Side-chain swaps in a nanobody against a cyclophilin-like domain

A loop tryptophan, accompanied by other aromatic rings, several acidic side chains and an arginine, marks the site considered here on the target, a cyclophilin-like domain-containing protein. All structures are models, and every effect on binding is a prediction drawn from them, not a measurement.

Target sequence: MTINVYSNGNTIVFKLNESNASKELYAQLPLSIETENFGNNEKIFYPPIKLSIKNTPVANAKAGTLAYYAPWGDVVMFYKDFGSVRGLYELGSVVSGSENIKNIFGKIEIKKGKL

Starting nanobody (VHH): EVQLVESGGGLVQAGGSLRLFCAASGFTDSRYIMAWLRQAPGKRREWVADIAGGVLTSYADSVKDRFTISRDNAKNTVSLQMNSLKPEDTAIYFCAREKEPLRYITPILESDLGYWGQGTQVTVSS

Co-folded model of the target and the binder:
């Protein structure tokens, strides 16, 4: 499973793992959604339906990690290394456009990747 | 202004149950961690439980499996269900809120708590 994130003329592609949380995010696509900055290493959005973390691996987040922070219910696109905290789960990682994650702002479009 | 008001304390026999409530006002952001701490006579205040986003809960070993923290974000309330109470649970119980939303939690550090209620007394008789 891959997802395409479209932001201000850039495309960022993430490969999703086979976790329940990743499948639930995929099932909500397409999304048109606002992003927020958090800290100096994260671009985040809140999927309309919170993800189940069942069978979802904990994250050890690096630049390019796609994660879910269950306590807030946000999906996180990391553009700098972070590590692990309780409640942070891995959804996948970037496969294309990693240098553009830090430039995400405003409303983005998120679509299922090529079948 | 952020305010936290605890209630539900009282006197109970060992083995009994109480439910504490914390009514919060002056904020609506559900991302803040909420916590219960307690202070027994002559002891330092200790962390009891915390809750992040109504999803992730943590408990001190001494209360694990007996206490349950829960949160109603729509009503802005936090509860602590206390079962199988012991005399050593006798303390003033405080509700507290995080200063700033943080990614990493549990146990929340007392230095990261910025708002406190007045406390409610729980007394467990043998």
């Amino acid at each position: 499973m891959t997802i395409n994130v479209y932001s201000n003329g850039n495309t960022i592609v993430f490969k999703l793992n086979e976790s329940n949380a990743s499948k639930e995010l995929y099932a909500q696509l397409p999304l048109s959604i606002e992003t927020e900055n958090f800290g100096n290493n994260e671009k985040i959005f809140y999927p309309p339906i919170k993800l189940s973390i069942k069978n979802t691996p904990v994250a050890n987040a690096k630049a390019g990690t796609l994660a879910y922070y269950a306590p807030w219910g946000d999906v996180v696109m990391f553009y700098k290394d972070f590590g692990s905290v309780r409640g942070l789960y891995e959804l996948g990682s970037v496969v294309s456009g990693s240098e553009n994650i830090k430039n995400i702002f405003g409303k983005i479009e998120i679509k299922k990747g090529k079948l | 202004e952020v305010q936290l008001v605890e209630s539900g304390g009282g006197l109970v026999q060992a083995g009994g149950s109480l439910r504490l409530f914390c009514a919060a006002s002056g904020f609506t952001d559900s991302r803040y961690i909420m916590a219960w701490l307690r202070q027994a006579p002559g002891k330092r205040r200790e962390w009891v439980a915390d809750i992040a986003g109504g999803v992730l809960t943590s408990y001190a070993d001494s209360v694990k499996d007996r206490f349950t923290i829960s949160r109603d974000n729509a009503k802005n309330t936090v509860s602590l269900q206390m079962n199988s109470l012991k005399p050593e649970d006798t303390a003033i119980y405080f509700c507290a809120r995080e200063k700033e939303p943080l990614r990493y939690i549990t146990p929340i550090l007392e230095s990261d708590l910025g708002y406190w209620g007045q406390g409610t007394q729980v007394t467990v008789s043998s």

Numbering runs sequentially along each chain and follows no antibody scheme. At the start, binder Arg31 in CDR1 and Pro101 and Arg103 in CDR3 all lie against target Trp72, while CDR2 meets target Pro71 and Arg86. Each mutant is made from, and compared with, the best binder so far, called the reference.

1. Thr57Ala/Thr106Ser ranks better than the starting design. In CDR2, position 57 keeps its backbone hydrogen bond to target Arg86, which needs no particular side chain. In CDR3, Ser106 hydrogen-bonds to the same arginine, which threonine only grazes. That bond may explain the gain, although neither swap is tested alone. Both are carried forward.

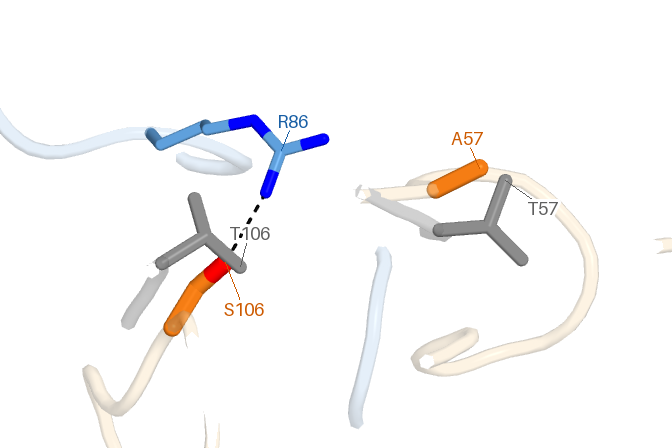
Thr57Ala/Thr106Ser beside target Arg86, with old side chains gray, new ones orange and target residues blue. Throughout, dashed lines are the polar contacts of just the one model drawn; a bond that most other predictions lack is treated as absent in the text.

2. With Ser58Asp/Ile108Leu, predicted affinity decreases. CDR2 position 58 trades its hydrogen bond to target Arg86 for a salt bridge, and CDR3 position 108 has no stable target contact either way. The contacts do not explain the decline, though a new charge pair need not repay the cost of shedding water. The reference stands.

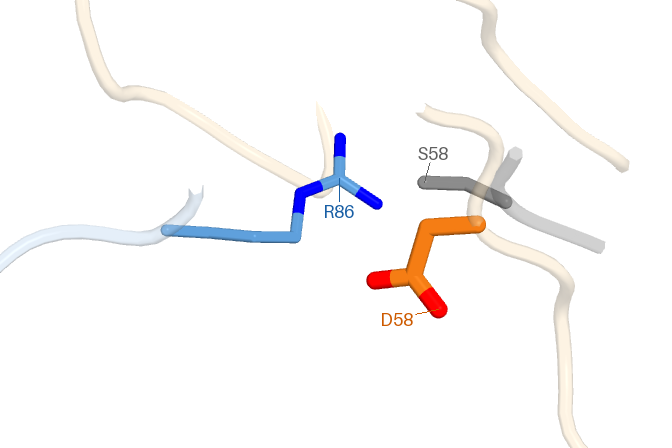
Ser58Asp with target Arg86.

3. Pro101Leu/Tyr104Gly, in CDR3, is predicted to be tolerated, ranking about level with the reference. Leu101 rests against target Phe38 and Trp72, whereas proline only brushes Trp72. Gly104 keeps the backbone hydrogen bond to target Tyr69 but gives up the tyrosine's hydrogen bond to Glu42 and its packing with Glu42, Tyr69, Phe82 and Val85. Among other shifts, binder Arg31 gains bonds to target Glu36 and Trp72, while binder Ser30 loses its bond to target Lys50. Gains and losses seem to cancel, and the mutant is not adopted.

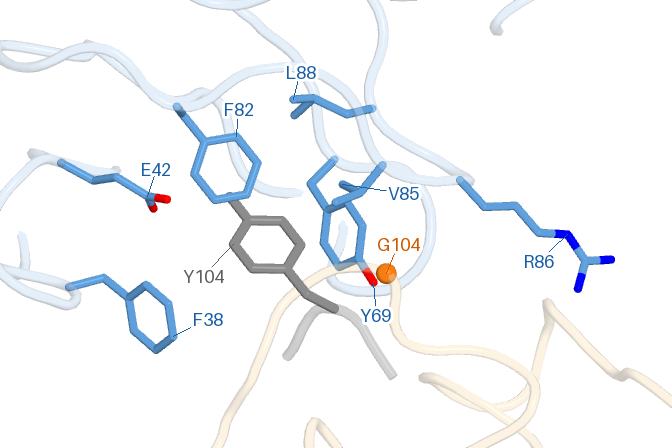
Tyr104Gly among target residues including Glu42, Tyr69, Phe82 and Val85.

4. Gly54Asn/Pro101Leu/Tyr104Gly/Ile105Val is superior by the score and becomes the reference. Positions 101 and 104 change contacts as in the previous mutant, and binder Arg103 gains packing against target Phe82. The difference from that mutant lies in Asn54 (CDR2) and Val105 (CDR3), yet neither holds a steady target contact. An indirect effect on loop shape is possible.

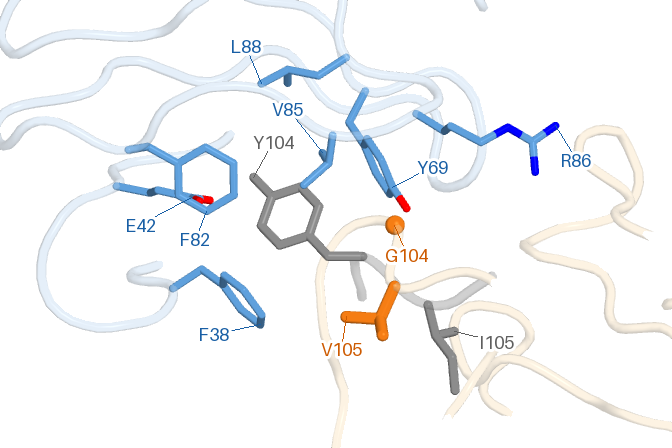
Tyr104Gly/Ile105Val with target residues including Glu42, Tyr69, Phe82 and Val85.

5. Arg31Ile/Leu102Val/Gly104Met/Ser106Asp is predicted to weaken binding greatly and is dropped. Ile31 still lies against target Trp72 but lacks the arginine's salt bridge to Glu36, hydrogen bond to Tyr46 and backbone hydrogen bond to Trp72. In CDR3, Met104 loses the backbone bond to target Tyr69, Asp106 has no stable contact, position 102 stays marginal, and Leu101 leaves target Phe38. The lost polar bonds are a likely cause, but no one swap can be blamed.

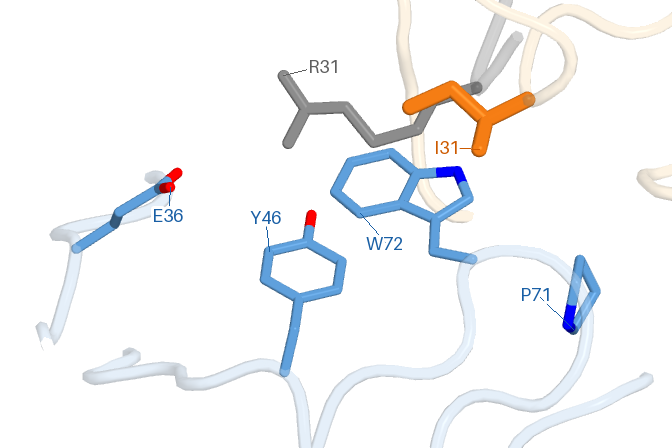
Arg31Ile with target Glu36, Tyr46, Pro71 and Trp72.

6. Ala57Ile/Leu101Lys/Leu102Ile/Gly104Tyr ranks worse, leaving the reference in place. Ile57 loses the backbone bond to target Arg86, and Lys101 keeps target Trp72 but not Phe38. Ile102 makes only glancing contacts, while Tyr104 retains the backbone bond to target Tyr69 and leans on Arg86. Lysine may suit the aromatic patch less well than leucine, though the swaps are not separated.

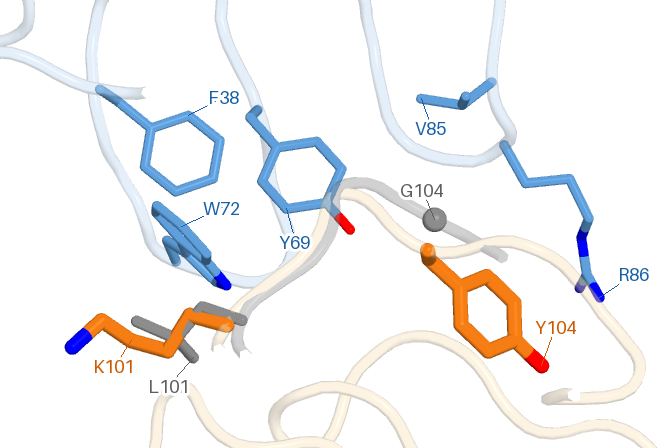
Gly104Tyr/Leu101Lys with target Phe38, Tyr69, Trp72, Val85 and Arg86.

7. Gly53Leu, in CDR2, is far inferior by the score and is discarded. Like glycine, leucine only skims target Pro71, but contacts vanish elsewhere: binder Ala52 with target Pro71, binder Arg103 with target Phe82, and the backbone bond between binder Arg31 and target Trp72. The leucine appears to shift how the nanobody sits.

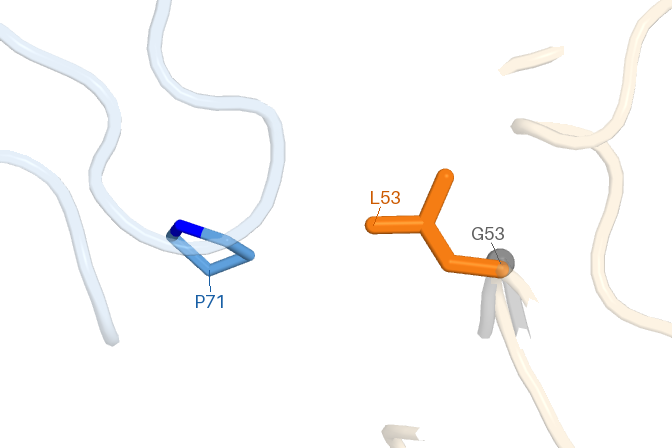
Gly53Leu near target Pro71, with the old binder laid onto the new pose.

8. Predicted affinity decreases sharply with Arg31Thr, which is not kept. The mutant cannot be placed reliably on the target, so its contacts are unknown. Threonine is short and neutral, and presumably cannot replace the CDR1 arginine's links to target Glu36 and Tyr46.

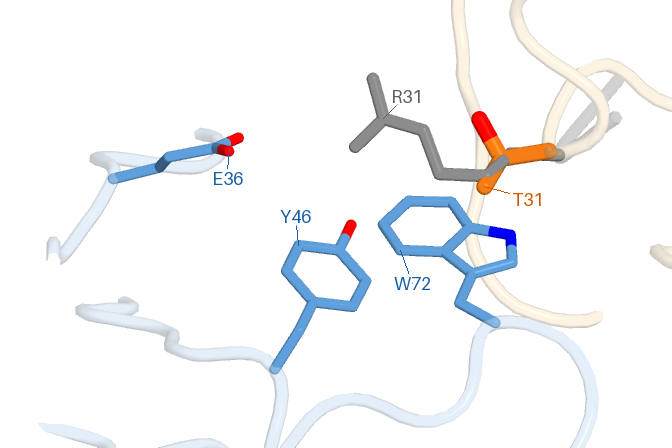
Arg31Thr with target Glu36, Tyr46 and Trp72.

9. Gly53Tyr/Ser58Gly, both in CDR2, is predicted to be damaging and is set aside. Tyr53 packs against target Pro71, and binder Asp50 gains a salt bridge to target Arg86, but Gly58 lacks the serine's hydrogen bond to that arginine. Losing this bond, or the flexible glycine at 53, may outweigh the added contacts.

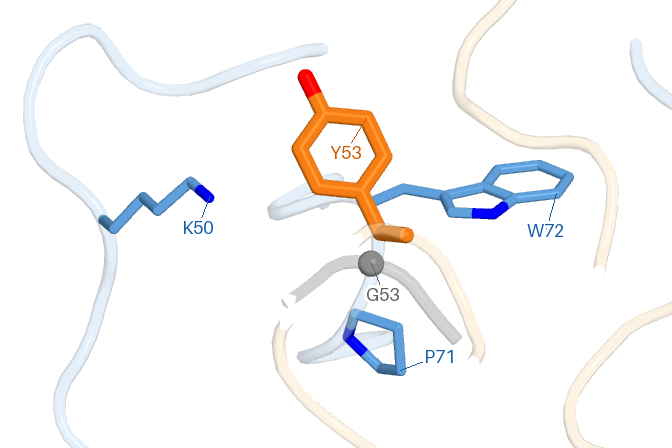
Gly53Tyr with target Lys50, Pro71 and Trp72.

10. Arg103Trp ranks far worse, and the reference is unchanged. The CDR3 arginine lies among target Phe38, Tyr69, Trp72 and Phe82 and forms salt bridges with Glu42 and Asp74. Tryptophan keeps those aromatic neighbours and also reaches target Val76, Phe78 and Leu88, but the salt bridges disappear and binder Leu101 loses target Phe38. Broader packing apparently cannot replace positive charge in this acidic pocket.

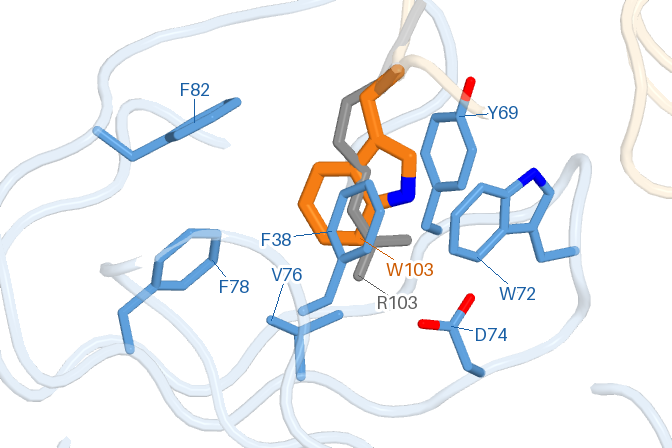
Arg103Trp among target Phe38, Tyr69, Trp72, Asp74, Val76, Phe78 and Phe82.

11. Arg31Ala is predicted to be severely damaging and is not retained. No dependable model of the complex emerges. A methyl group offers neither the charge to pair with target Glu36 nor a hydrogen-bond donor for target Tyr46, which probably accounts for the loss.

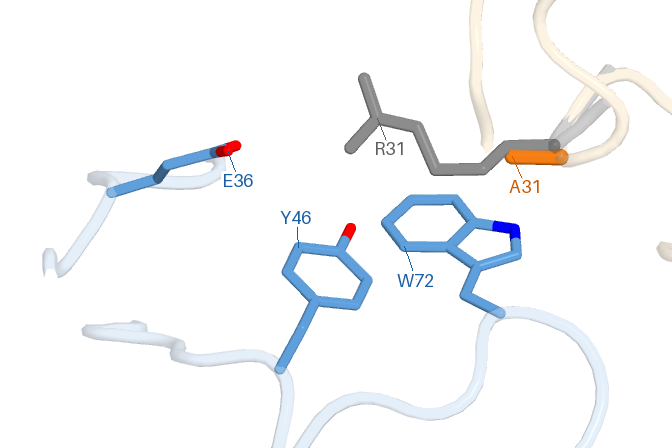
Arg31Ala laid onto the earlier design's pose, with target Glu36, Tyr46 and Trp72.

12. For Arg103Phe, predicted affinity decreases steeply, so arginine stays. The mutant's position on the target is uncertain. Phenylalanine might match the pocket's rings but, like tryptophan, cannot form salt bridges with target Glu42 and Asp74, again suggesting that charge matters here.

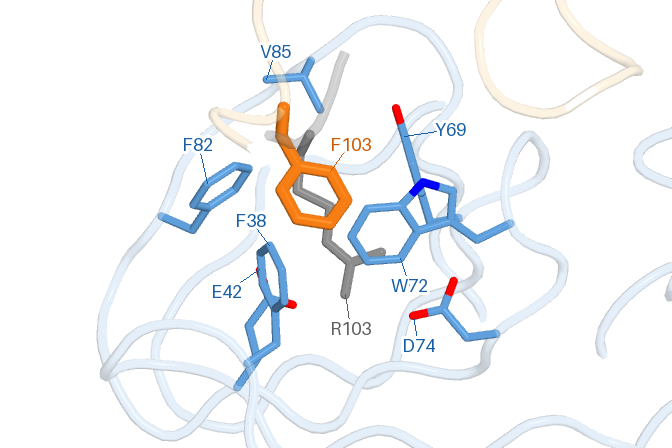
Arg103Phe with target residues including Phe38, Glu42, Tyr69, Trp72 and Asp74.

13. Arg31Trp is far inferior by the score and is rejected. Its docking is too uncertain for contacts to be read. Since a large aromatic residue fares poorly here, as small ones do, bulk seems no substitute for a long, positive side chain facing target Glu36.

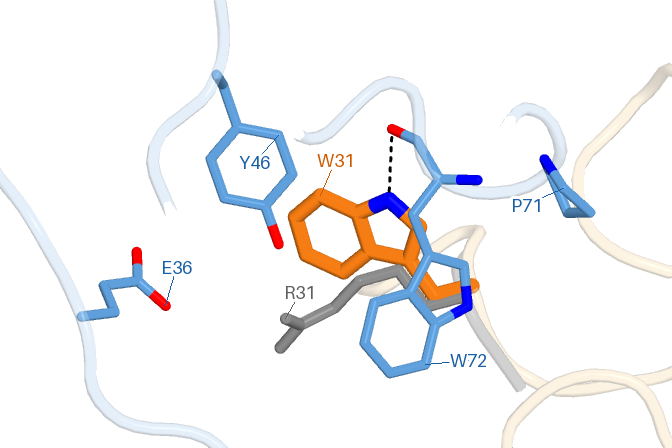
Arg31Trp with target Glu36, Tyr46, Pro71 and Trp72.

14. Ala52Leu/Gly104Leu is predicted to weaken binding substantially and goes no further. In CDR2, Leu52 keeps contact with target Pro71 and adds Tyr69. In CDR3, Leu104 loses the backbone hydrogen bond to target Tyr69, merely brushing it and Val85. This echoes Met104 and may contribute, although crowding at position 52 cannot be excluded.

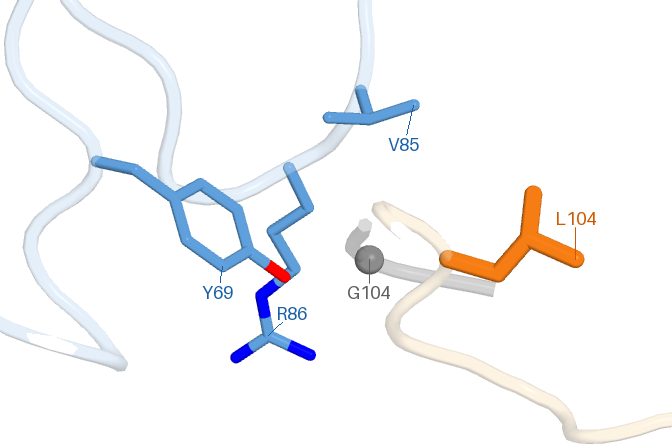
Gly104Leu with target Tyr69, Val85 and Arg86.

15. Ala52Asp is predicted to strengthen binding and enters the reference. Alanine only rests against target Pro71, whereas aspartate preserves that contact and adds hydrogen bonds to target Tyr69 and Trp72. Tyrosine and tryptophan both carry hydrogen-bond donors, so a short acceptor plausibly suits this edge of the aromatic cluster.

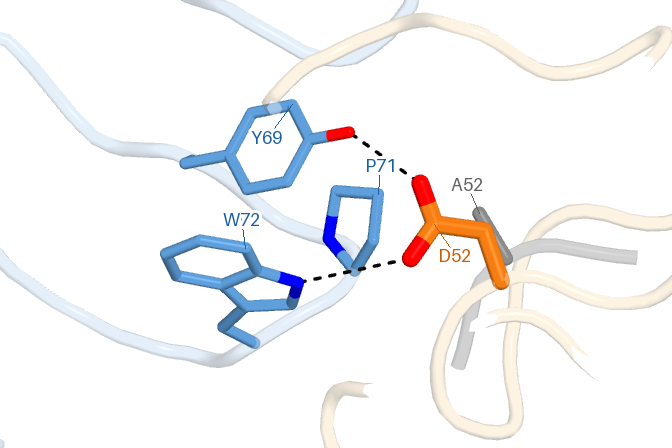
Ala52Asp with target Tyr69, Pro71 and Trp72.

16. Glu98Gln, in CDR3, is predicted to be advantageous and is carried forward. Neither residue touches the target consistently, and binder Ala57 loses its backbone bond to target Arg86, so the contacts do not explain the gain. Removing a negative charge might help the loop's conformation or its approach to a partly acidic site.

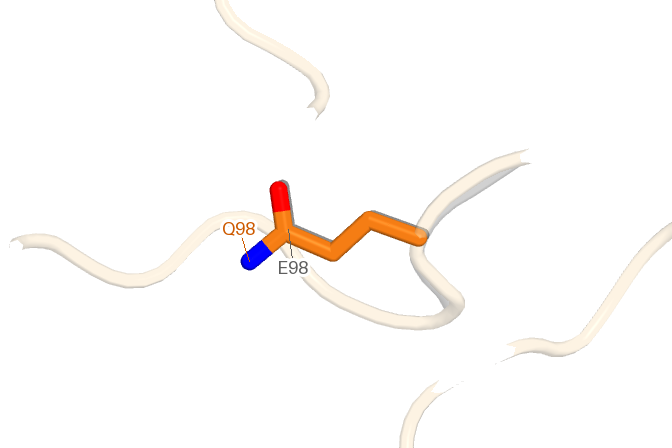
Glu98Gln, with no target residue near enough to be drawn.

17. Leu56Glu ranks far worse and is not adopted. The CDR2 leucine lies against target Pro71 and Arg86, whereas glutamate finds no steady partner, despite that arginine's opposite charge. Binder Asn54 gains hydrogen bonds to the backbone of target Ala70 and Pro71, but binder Arg31, Asp52 and Ser58 lose hydrogen bonds to target Trp72, Tyr69 and Arg86, respectively. Leucine's nonpolar packing probably helps seat the loop.

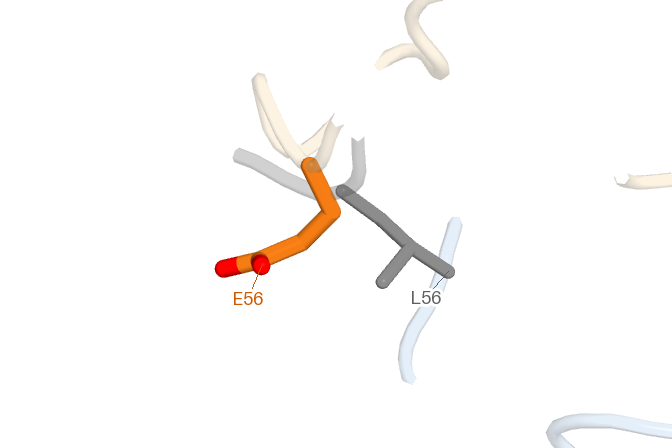
Leu56Glu, with the old binder laid onto the new pose and no target residue near enough to be drawn.

The best design overall is mutant 16, which carries Ala52Asp/Gly54Asn/Thr57Ala/Glu98Gln/Pro101Leu/Tyr104Gly/Ile105Val/Thr106Ser. It ranks far better than the start, and its interface is modelled with confidence.

Final sequence: EVQLVESGGGLVQAGGSLRLFCAASGFTDSRYIMAWLRQAPGKRREWVADIDGNVLASYADSVKDRFTISRDNAKNTVSLQMNSLKPEDTAIYFCARQKELLRGVSPILESDLGYWGQGTQVTVSS

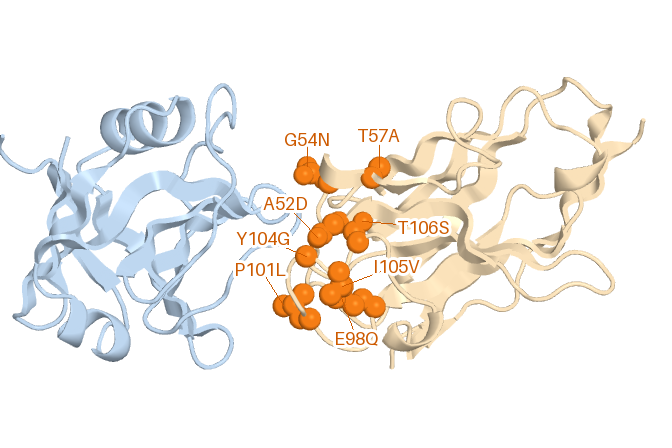
The whole final complex, with the target pale blue, the binder pale orange and side chains that differ from the start as orange spheres.

Above all, the predictions favor a binder with arginines at positions 31 and 103, both against target Trp72. Binder Arg31 pairs with target Glu36 and bonds to Tyr46, while binder Arg103 occupies the aromatic pocket and pairs with target Glu42 and Asp74. In CDR2, they favor a short acceptor, Asp52, facing target Tyr69, and a nonpolar Leu56 against target Pro71 and Arg86, with glycine kept at 53. Support is less direct, coming only from combined swaps, for binder Leu101 against target Phe38 and Trp72, binder Gly104 with its backbone bond to target Tyr69, and binder serines 58 and 106 at target Arg86.

The predictions disfavor neutral replacements for either arginine, glutamate at 56, bulk at 53 and, more tentatively, leucine or methionine at 104. Added packing or a new salt bridge is no assurance of higher predicted affinity, especially when an existing polar bond is given up for it.